The target is an archaeal arsenate reductase (glutaredoxin).

Target sequence: MKYYHNPRCSKSRQGLEFIPSNCKIILYLKEDVSADDYASILQRYDGNVLDLLRNQELPAKGVNFNSYRIDELAEFLTQNPIVLQRPILDDGESIIIGRPVENISTHLNI

Starting antibody Fv, with heavy (H:) and light (L:) chains each numbered sequentially: VH: QVQLKQSGPGLVQPSQSLSITCTVSGFSLTSFNVHWVRQSPGKGLEWLGVIGVGGSTDYNTPFTSRLSINKDNSKSQVFFKMNSLQSNDTAIYYCARDNLVPGTQLPYWGQGTLVTVSA VL: DILLTQSPVILSVSPGERVSFSCRASQSVGDYLHWYQQRTNGSPRLLIKYAKYRGSGIPSRFSGSGSGTDFTLSINSVESEDIADYYCQQSYSLPYTFGAGTKLELK

Folding the sequences together gives this model.
Amino acid sequence: MKYYHNPRCSKSRQGLEFIPSNCKIILYLKEDVSADDYASILQRYDGNVLDLLRNQELPAKGVNFNSYRIDELAEFLTQNPIVLQRPILDDGESIIIGRPVENISTHLNI
Amino acid sequence: QVQLKQSGPGLVQPSQSLSITCTVSGFSLTSFNVHWVRQSPGKGLEWLGVIGVGGSTDYNTPFTSRLSINKDNSKSQVFFKMNSLQSNDTAIYYCARDNLVPGTQLPYWGQGTLVTVSA
Amino acid sequence: DILLTQSPVILSVSPGERVSFSCRASQSVGDYLHWYQQRTNGSPRLLIKYAKYRGSGIPSRFSGSGSGTDFTLSINSVESEDIADYYCQQSYSLPYTFGAGTKLELK
């Protein structure tokens, strides 16, 4: 189980309160997350793939993400990790975006 | 709940046109593309085309001269029209939703519309 | 167009047996290969996406493997509800293409 966390994000801090103590906390803005790891998140997410992107960030402005394949989005995120939506819970199978934060607690049956 | 509901079955005379309406719910046509796929005994599952969130279309090459896909975002409807039908166009026609970006799969399908072109 | 060749045409197995379905692409599709189940009178149902990930609500007895040109769908213990046709589909390039399918039947 992995939790993709930004300590400066209030929703990321709120979602952390639901996370078991044995969960790996990934500080994705400080750690090098691989293109393969980003691709796996993008491929496992059940929904609009662009829910995983923060279009308001400067590197994302004016980019037509609708034309990007999964592998191209993954590479983009390695170069621009601030564009990754947070928080993200990865339970090894499912990808959950904690927006609203209750998506995390609902998934964990809390 | 994501649903795609298609207009009912059709009997079409040779050389006439086919129209199918796909009414969607549980998602917005401004956030997802809609694809059309048909299934026939002769060619199996065959991708026909897609309409994108912005309204642009891509058609499979054999159909470019006779296929038109349009949509009305406010009505949550996608309109499939194919002209000049022949007997080998007899098939079940499906609309299906993707997950927006190129290379995503088709996780949600309509119930299908059986179209029979009389001999 | 990318041709997908599925084999065998028919699989006959007993309940509880392991079964595997083959799909070969005429050129590399990377991992942009997906598997669908279609029951009689039903629409296609997504089983496996990107060669190896189960779709939403898909039982754990279904698994997928492969990349590039050679792909396998497996059911580790066949149940009677698994009687259906199985199709591979590539999303690497337009037009999307499907295999001709493999029919699963019980002995």

All structures and binding effects here are model predictions, and experiments could show otherwise.

## Step 1: H:L100G

H:L100G, in CDR-H3, is predicted to be helpful. The leucine rests against target N48, L50 and N66, whereas glycine only grazes N48 and N66, and neighboring H:V101 loses target L73. Lost contacts do not explain a gain, though glycine may let the loop settle with less strain. This design becomes the template.

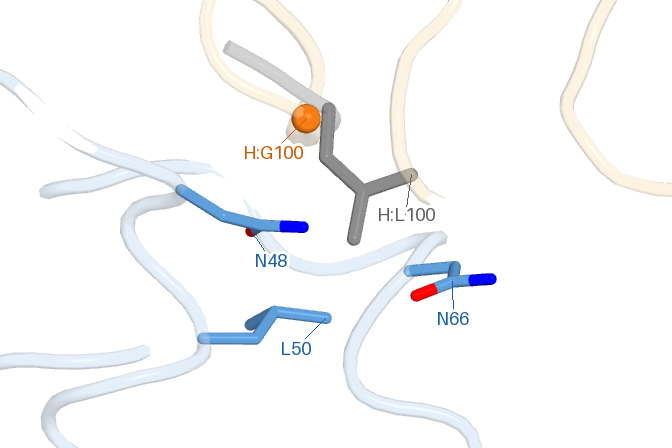
H:L100G beside target N48, L50 and N66, with the old side chain gray, the new one orange and target residues blue. Dashes in these pictures mark polar contacts in a single prediction; a bond that most other predictions lack is treated as absent in the text.

## Step 2: L:Y92L

L:Y92L, in CDR-L3, is predicted to be harmless but brings no gain. The tyrosine lies against target R69 and shares a backbone hydrogen bond with it, while leucine keeps only a faint contact. An aromatic ring therefore seems dispensable here. The template is unchanged.

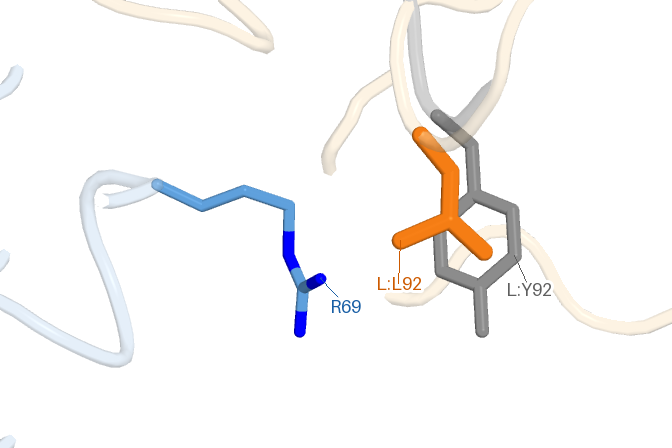
L:Y92L with target R69.

## Step 3: H:V101R

With H:V101R, in CDR-H3, predicted affinity falls sharply. Arginine keeps the valine's contacts with target V49 and L50 and adds hydrogen bonds to the backbone of target F65 and Y68. However, H:N99 loses its backbone bond with target V49, H:P102 leaves target Y68, and L:Y32 loses its bond to the target D71 backbone. A long, charged side chain probably fits this hydrophobic patch only by displacing its neighbors. Valine stays.

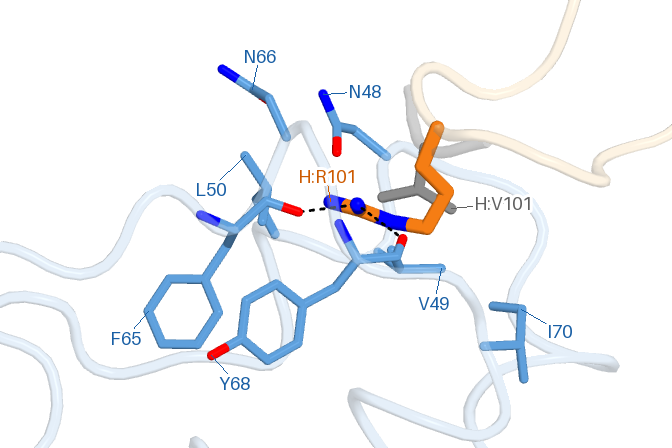
H:V101R among target V49, L50, F65 and Y68.

## Step 4: H:N99Q

H:N99Q, also in CDR-H3, is favored by the calculation. Glutamine preserves the backbone-to-backbone hydrogen bond with target V49 and adds contact with target G47. H:V53 gains target N66 and H:V101 regains target L73, while H:F32 gives up target G47 and H:P102 gives up target N66. The extra methylene may help the amide reach the target loop and seat CDR-H3 better. The replacement joins the template.

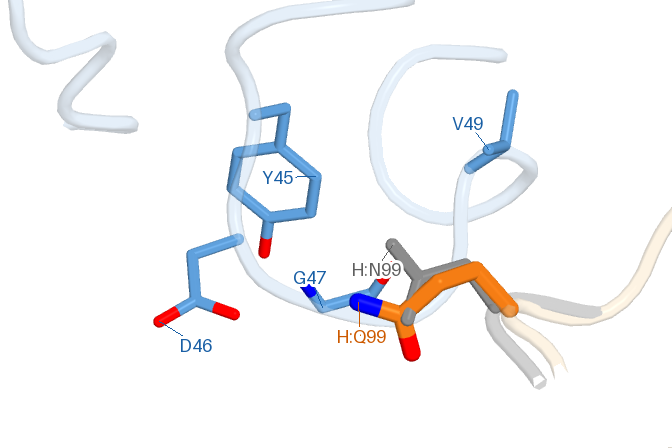
H:N99Q beside target Y45, D46, G47 and V49.

## Step 5: H:Q99H and H:V101F

Together, H:Q99H and H:V101F are predicted to be highly damaging. Histidine lies against target D46 and G47, and the backbone bond with target V49 passes from H:99 to H:101. Phenylalanine adds target F65 and N66 to the valine's contacts. H:P102 shifts from target S67 to V49 and I70, while H:F32 and H:V53 lose target N48 and N66, respectively. The rings appear to push the loop out of register, although neither can be blamed alone. Both are discarded.

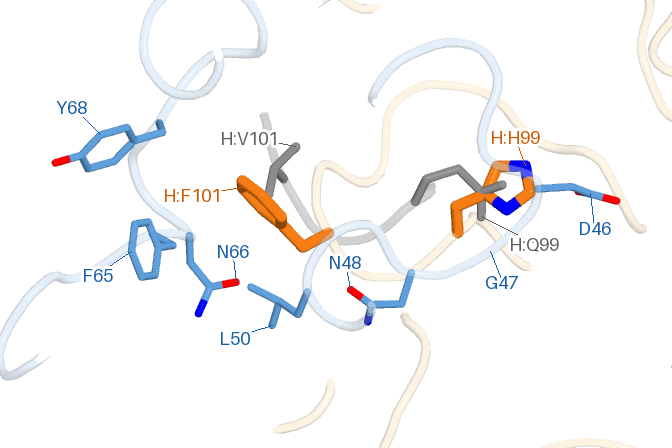
H:Q99H and H:V101F with target D46, G47, L50, F65 and N66.

## Step 6: L:D31T and L:Y53E

Predicted affinity drops steeply when L:D31T is combined with L:Y53E. In CDR-L1, threonine loses the aspartate's hydrogen bond to target Q43. In CDR-L2, the tyrosine hydrogen-bonds to target S40 and covers Q43 and R44, but glutamate retains only R44 and forms no salt bridge with it. H:Q99 gains a bond to the target G47 backbone. Weaker contact with the helix carrying target Q43 is the likely cost, and the template stands.

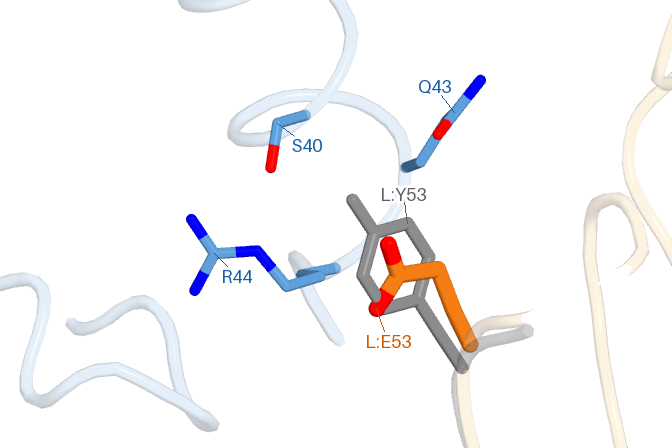
L:Y53E facing target S40, Q43 and R44.

## Step 7: L:D31L and L:Y50T

The calculation strongly disfavors L:D31L paired with L:Y50T. Leucine cannot replace the aspartate's hydrogen bond to target Q43 and finds no lasting contact. The CDR-L2 tyrosine spans target Q43 and I70, whereas threonine hydrogen-bonds to Q43 but falls short of I70. L:Y32 also loses contact with target R69, and the heavy chain trades several contacts. A new polar bond apparently cannot offset these combined losses, so neither replacement is kept.

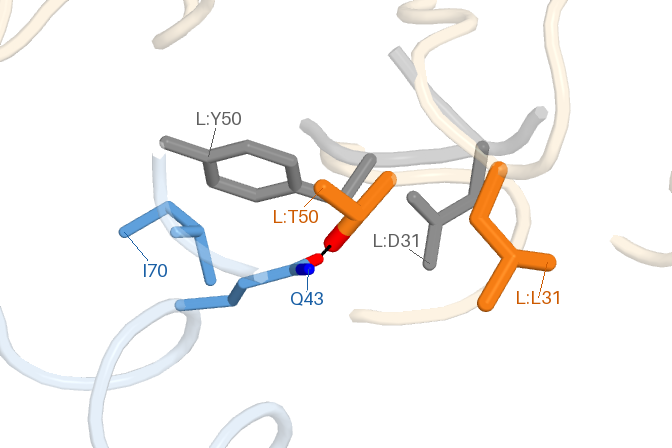
L:D31L and L:Y50T near target Q43 and I70.

## Step 8: H:Y108E

H:Y108E, at the end of CDR-H3, is predicted to be harmful. The tyrosine just brushes target D46, and glutamate makes no stable target contact. H:Q99 gains bonds to the backbone of target Y45, D46 and G47, but L:S56 loses a hydrogen bond to target D46 and H:V101 loses target L73. Placing a negative charge near an aspartate may be the cause. Tyrosine is retained.

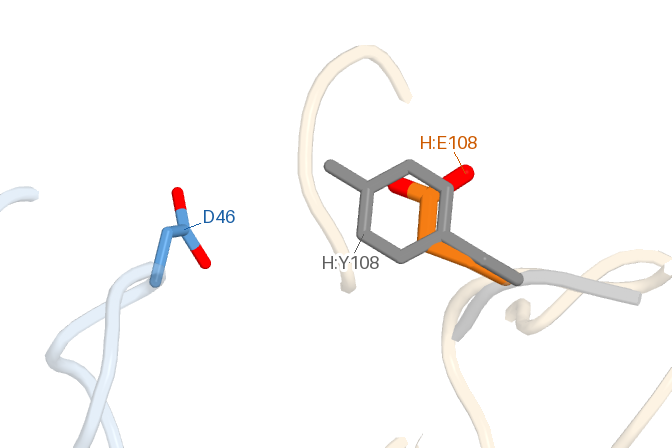
H:Y108E near target D46.

## Step 9: H:T104L

H:T104L, in CDR-H3, causes a large fall in predicted affinity. Threonine lightly touches target V49 and I70, and leucine only I70. The bigger changes lie elsewhere: H:Q99 loses its backbone bond with target V49, H:V101 loses target L73, and H:V53 loses target N66. The small, polar threonine probably supports the loop's shape despite its modest contacts, and it stays in the template.

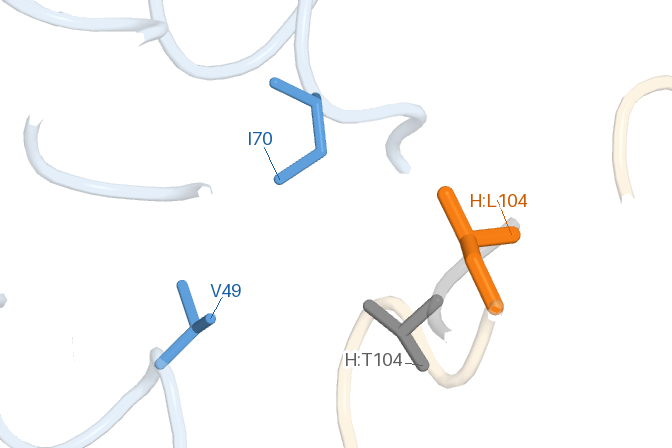
H:T104L with target V49 and I70.

## Step 10: H:P107Q and L:Y92D

The combination of H:P107Q and L:Y92D is predicted to be advantageous. Aspartate keeps the backbone hydrogen bond with target R69 and replaces the ring contact with a salt bridge. In CDR-H3, glutamine grazes target D46 where proline had no lasting contact, and H:F32 recovers target G47. Charge pairing is a plausible source of the gain, but neither replacement is tested alone. Both enter the template.

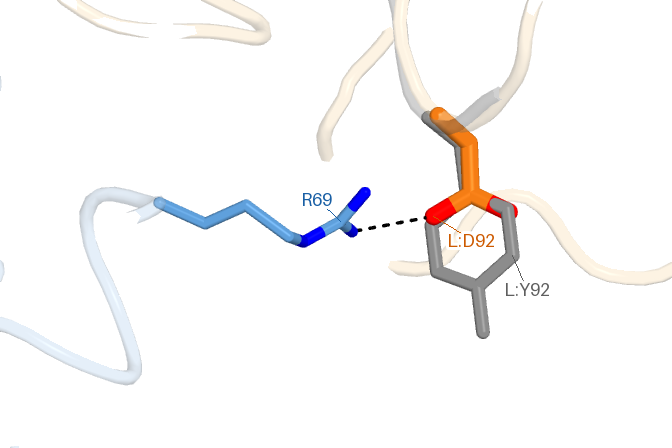
L:Y92D next to target R69.

## Step 11: L:D31W and L:Y32E

L:D31W with L:Y32E, both in CDR-L1, is disfavored by the calculation. Tryptophan forfeits the hydrogen bond to target Q43 and gains no stable contact. The tyrosine lies against target R69 and hydrogen-bonds to target D71 and the backbone of I70 and D71, while glutamate offers only a salt bridge to R69. L:S91 gains a backbone bond with that arginine, but L:D92 loses its salt bridge, suggesting that the two acids compete for one partner. The template is kept.

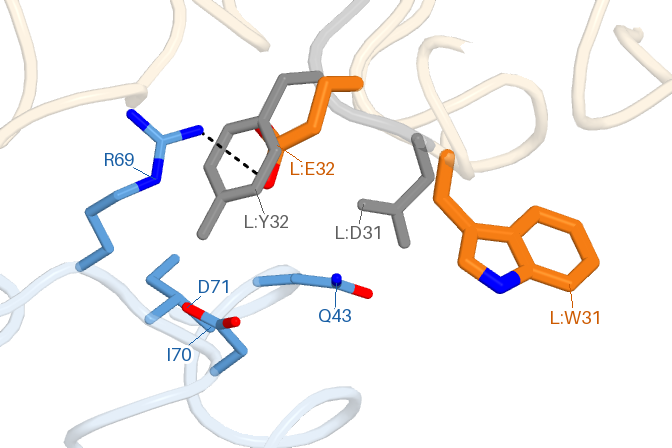
L:D31W and L:Y32E with target Q43, R69, I70 and D71.

## Step 12: L:Y50V

L:Y50V is predicted to be very harmful. Valine still meets target Q43 but no longer reaches I70, which H:V101 now contacts. L:D31 loses its hydrogen bond to target Q43, and L:Y32 loses its bond to the target I70 backbone. The tyrosine ring seems both to link two target helices and to brace CDR-L1. It remains in place.

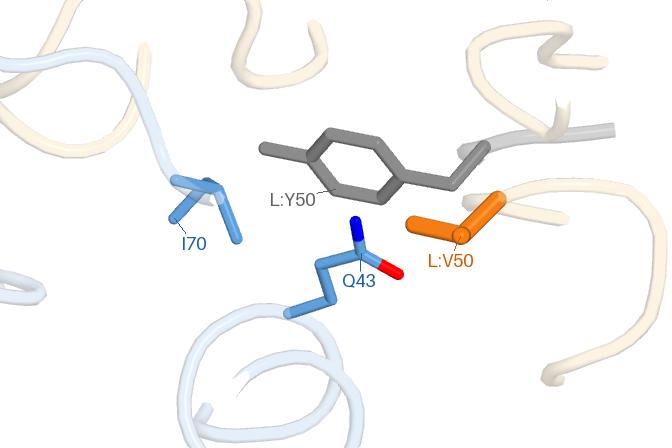
L:Y50V with target Q43 and I70.

## Step 13: L:K49Y

Predicted affinity falls markedly with L:K49Y, a framework replacement adjoining CDR-L2. Lysine donates a hydrogen bond to the backbone of target Q43. Tyrosine instead leans on target R44, and L:Y32 loses its bond to the target I70 backbone. A flexible amine probably suits the carbonyl near the end of this helix better than a rigid ring does. Lysine is retained.

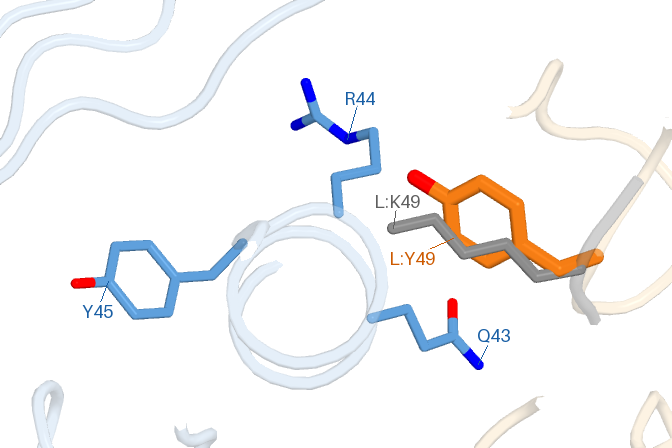
L:K49Y beside target Q43, R44 and Y45.

## Step 14: H:S31T and L:Y32V

H:S31T together with L:Y32V is predicted to be tolerated, with no clear change. In CDR-H1, threonine keeps the serine's backbone hydrogen bond with target N48. Valine gives up the tyrosine's bonds to target I70 and D71 and only skims R69. H:F32 loses target G47 and H:V101 loses target L73, while L:K49 gains contact and a backbone bond with target R44. Either the tyrosine contributes less than its contacts suggest, or other changes compensate. The template does not change.

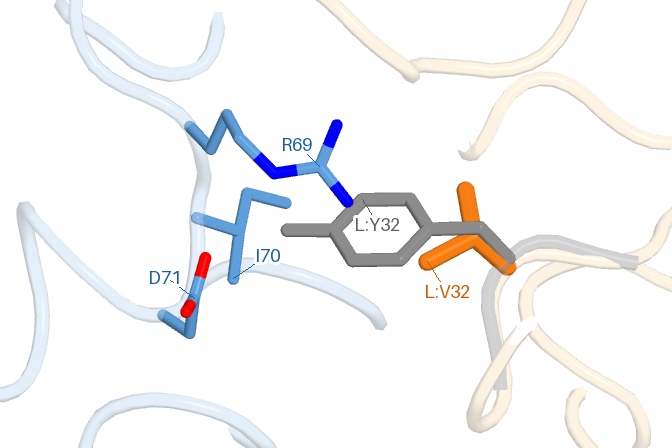
L:Y32V near target R69, I70 and D71.

## Step 15: L:Y50G

L:Y50G is predicted to be damaging. Glycine loses target I70 and keeps only a trace of contact with Q43. L:D31 again loses its bond to target Q43, and L:D92 loses its backbone bond with target R69, although L:Y53 gains contact with target S40. This supports a bracing role for the ring, but the contacts do not explain why glycine costs less than valine. Tyrosine stays.

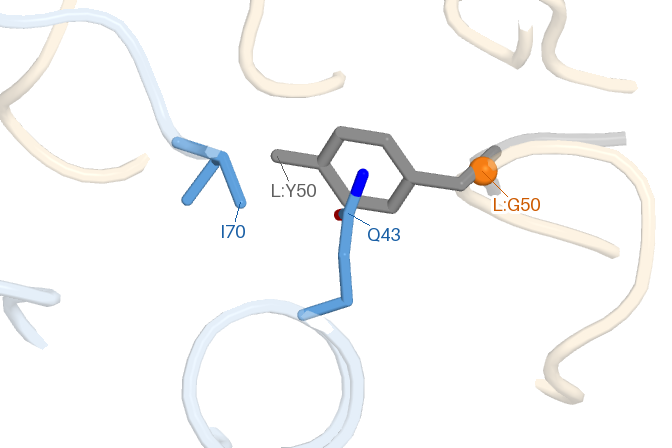
L:Y50G with target Q43 and I70.

## Step 16: L:K49Y and L:Y53A

Combining L:K49Y with L:Y53A is strongly disfavored by the calculation. The variant cannot be placed reliably on the target, so its contacts are unknown. It removes the lysine that bonds to the target Q43 backbone and the ring that covers target S40, Q43 and R44. Since L:K49Y alone is already very costly, the alanine's share is unclear. Neither is carried forward.

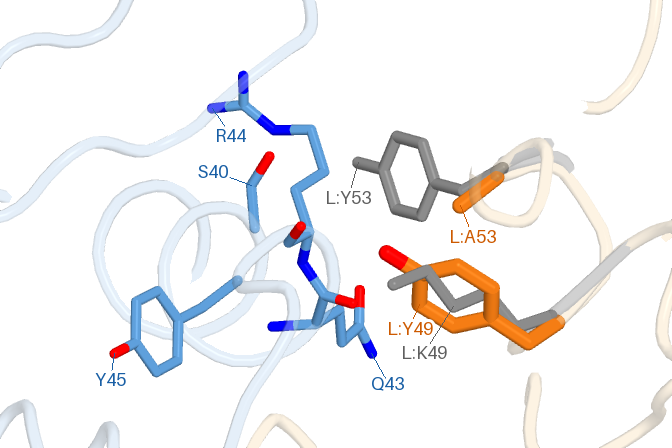
L:K49Y and L:Y53A laid onto the template's pose, near target S40, Q43, R44 and Y45.

## Step 17: L:Y53D

L:Y53D lowers predicted affinity. Like glutamate in step 6, aspartate touches target R44 without forming a salt bridge, and it loses both the hydrogen bond to target S40 and the contact with Q43. This helix face seems to prefer a broad ring with a hydroxyl to an opposing charge. The template keeps its tyrosine.

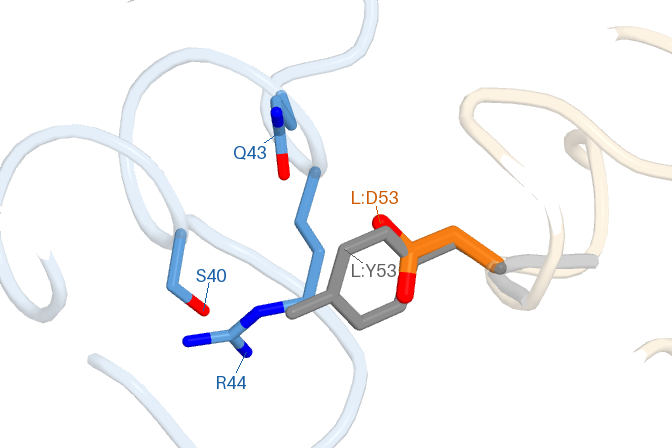
L:Y53D facing target S40, Q43 and R44.

## Step 18: H:Q99Y

H:Q99Y is predicted to be harmful. Tyrosine preserves the backbone bond with target V49, lies against target D46 and G47, and hydrogen-bonds to D46. It loses the bond that glutamine makes to the target G47 backbone in this template. As histidine also hinted, a ring may fit this loop less well than a flexible amide. Glutamine is kept.

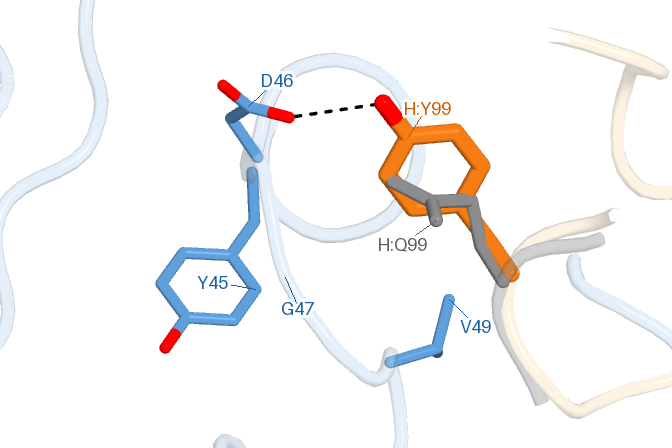
H:Q99Y beside target Y45, D46, G47 and V49.

## The resulting design and the target's preferences

The best design is the template from step 10, carrying H:N99Q, H:L100G, H:P107Q and L:Y92D. Its predicted binding is far better than that of the starting design, and its interface is modelled with confidence.

Final sequence: VH: QVQLKQSGPGLVQPSQSLSITCTVSGFSLTSFNVHWVRQSPGKGLEWLGVIGVGGSTDYNTPFTSRLSINKDNSKSQVFFKMNSLQSNDTAIYYCARDQGVPGTQLQYWGQGTLVTVSA VL: DILLTQSPVILSVSPGERVSFSCRASQSVGDYLHWYQQRTNGSPRLLIKYAKYRGSGIPSRFSGSGSGTDFTLSINSVESEDIADYYCQQSDSLPYTFGAGTKLELK

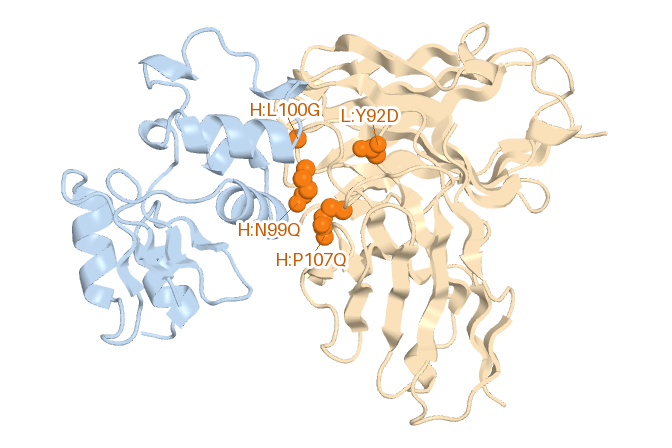
The whole final complex, with the target pale blue, the binder pale orange and side chains that differ from the start as orange spheres.

In CDR-H3, the predictions favor a compact loop that hydrogen-bonds to the target backbone at G47 and V49. That means glutamine at H:99, glycine at H:100, a small hydrophobic valine at H:101 against target V49, L50 and L73, and threonine at H:104 beside target I70. Variants with a ring at H:99, or a larger side chain at H:101 or H:104, are disfavored, as is glutamate at H:108 near target D46.

On the light chain, the predictions favor lysine at L:49 for the target Q43 backbone, tyrosine at L:50 across target Q43 and I70, and tyrosine at L:53 along target S40, Q43 and R44. Shrinking either tyrosine is best avoided. Aspartate at L:31 also appears worth keeping for target Q43, although it is only ever replaced alongside another residue.

Around target R69 there is more freedom: L:92 tolerates leucine, and L:32 tolerates valine in combination with H:S31T. The calculation favors aspartate at L:92, accompanied by H:P107Q, while a second acid at L:32 appears merely to compete for the same arginine.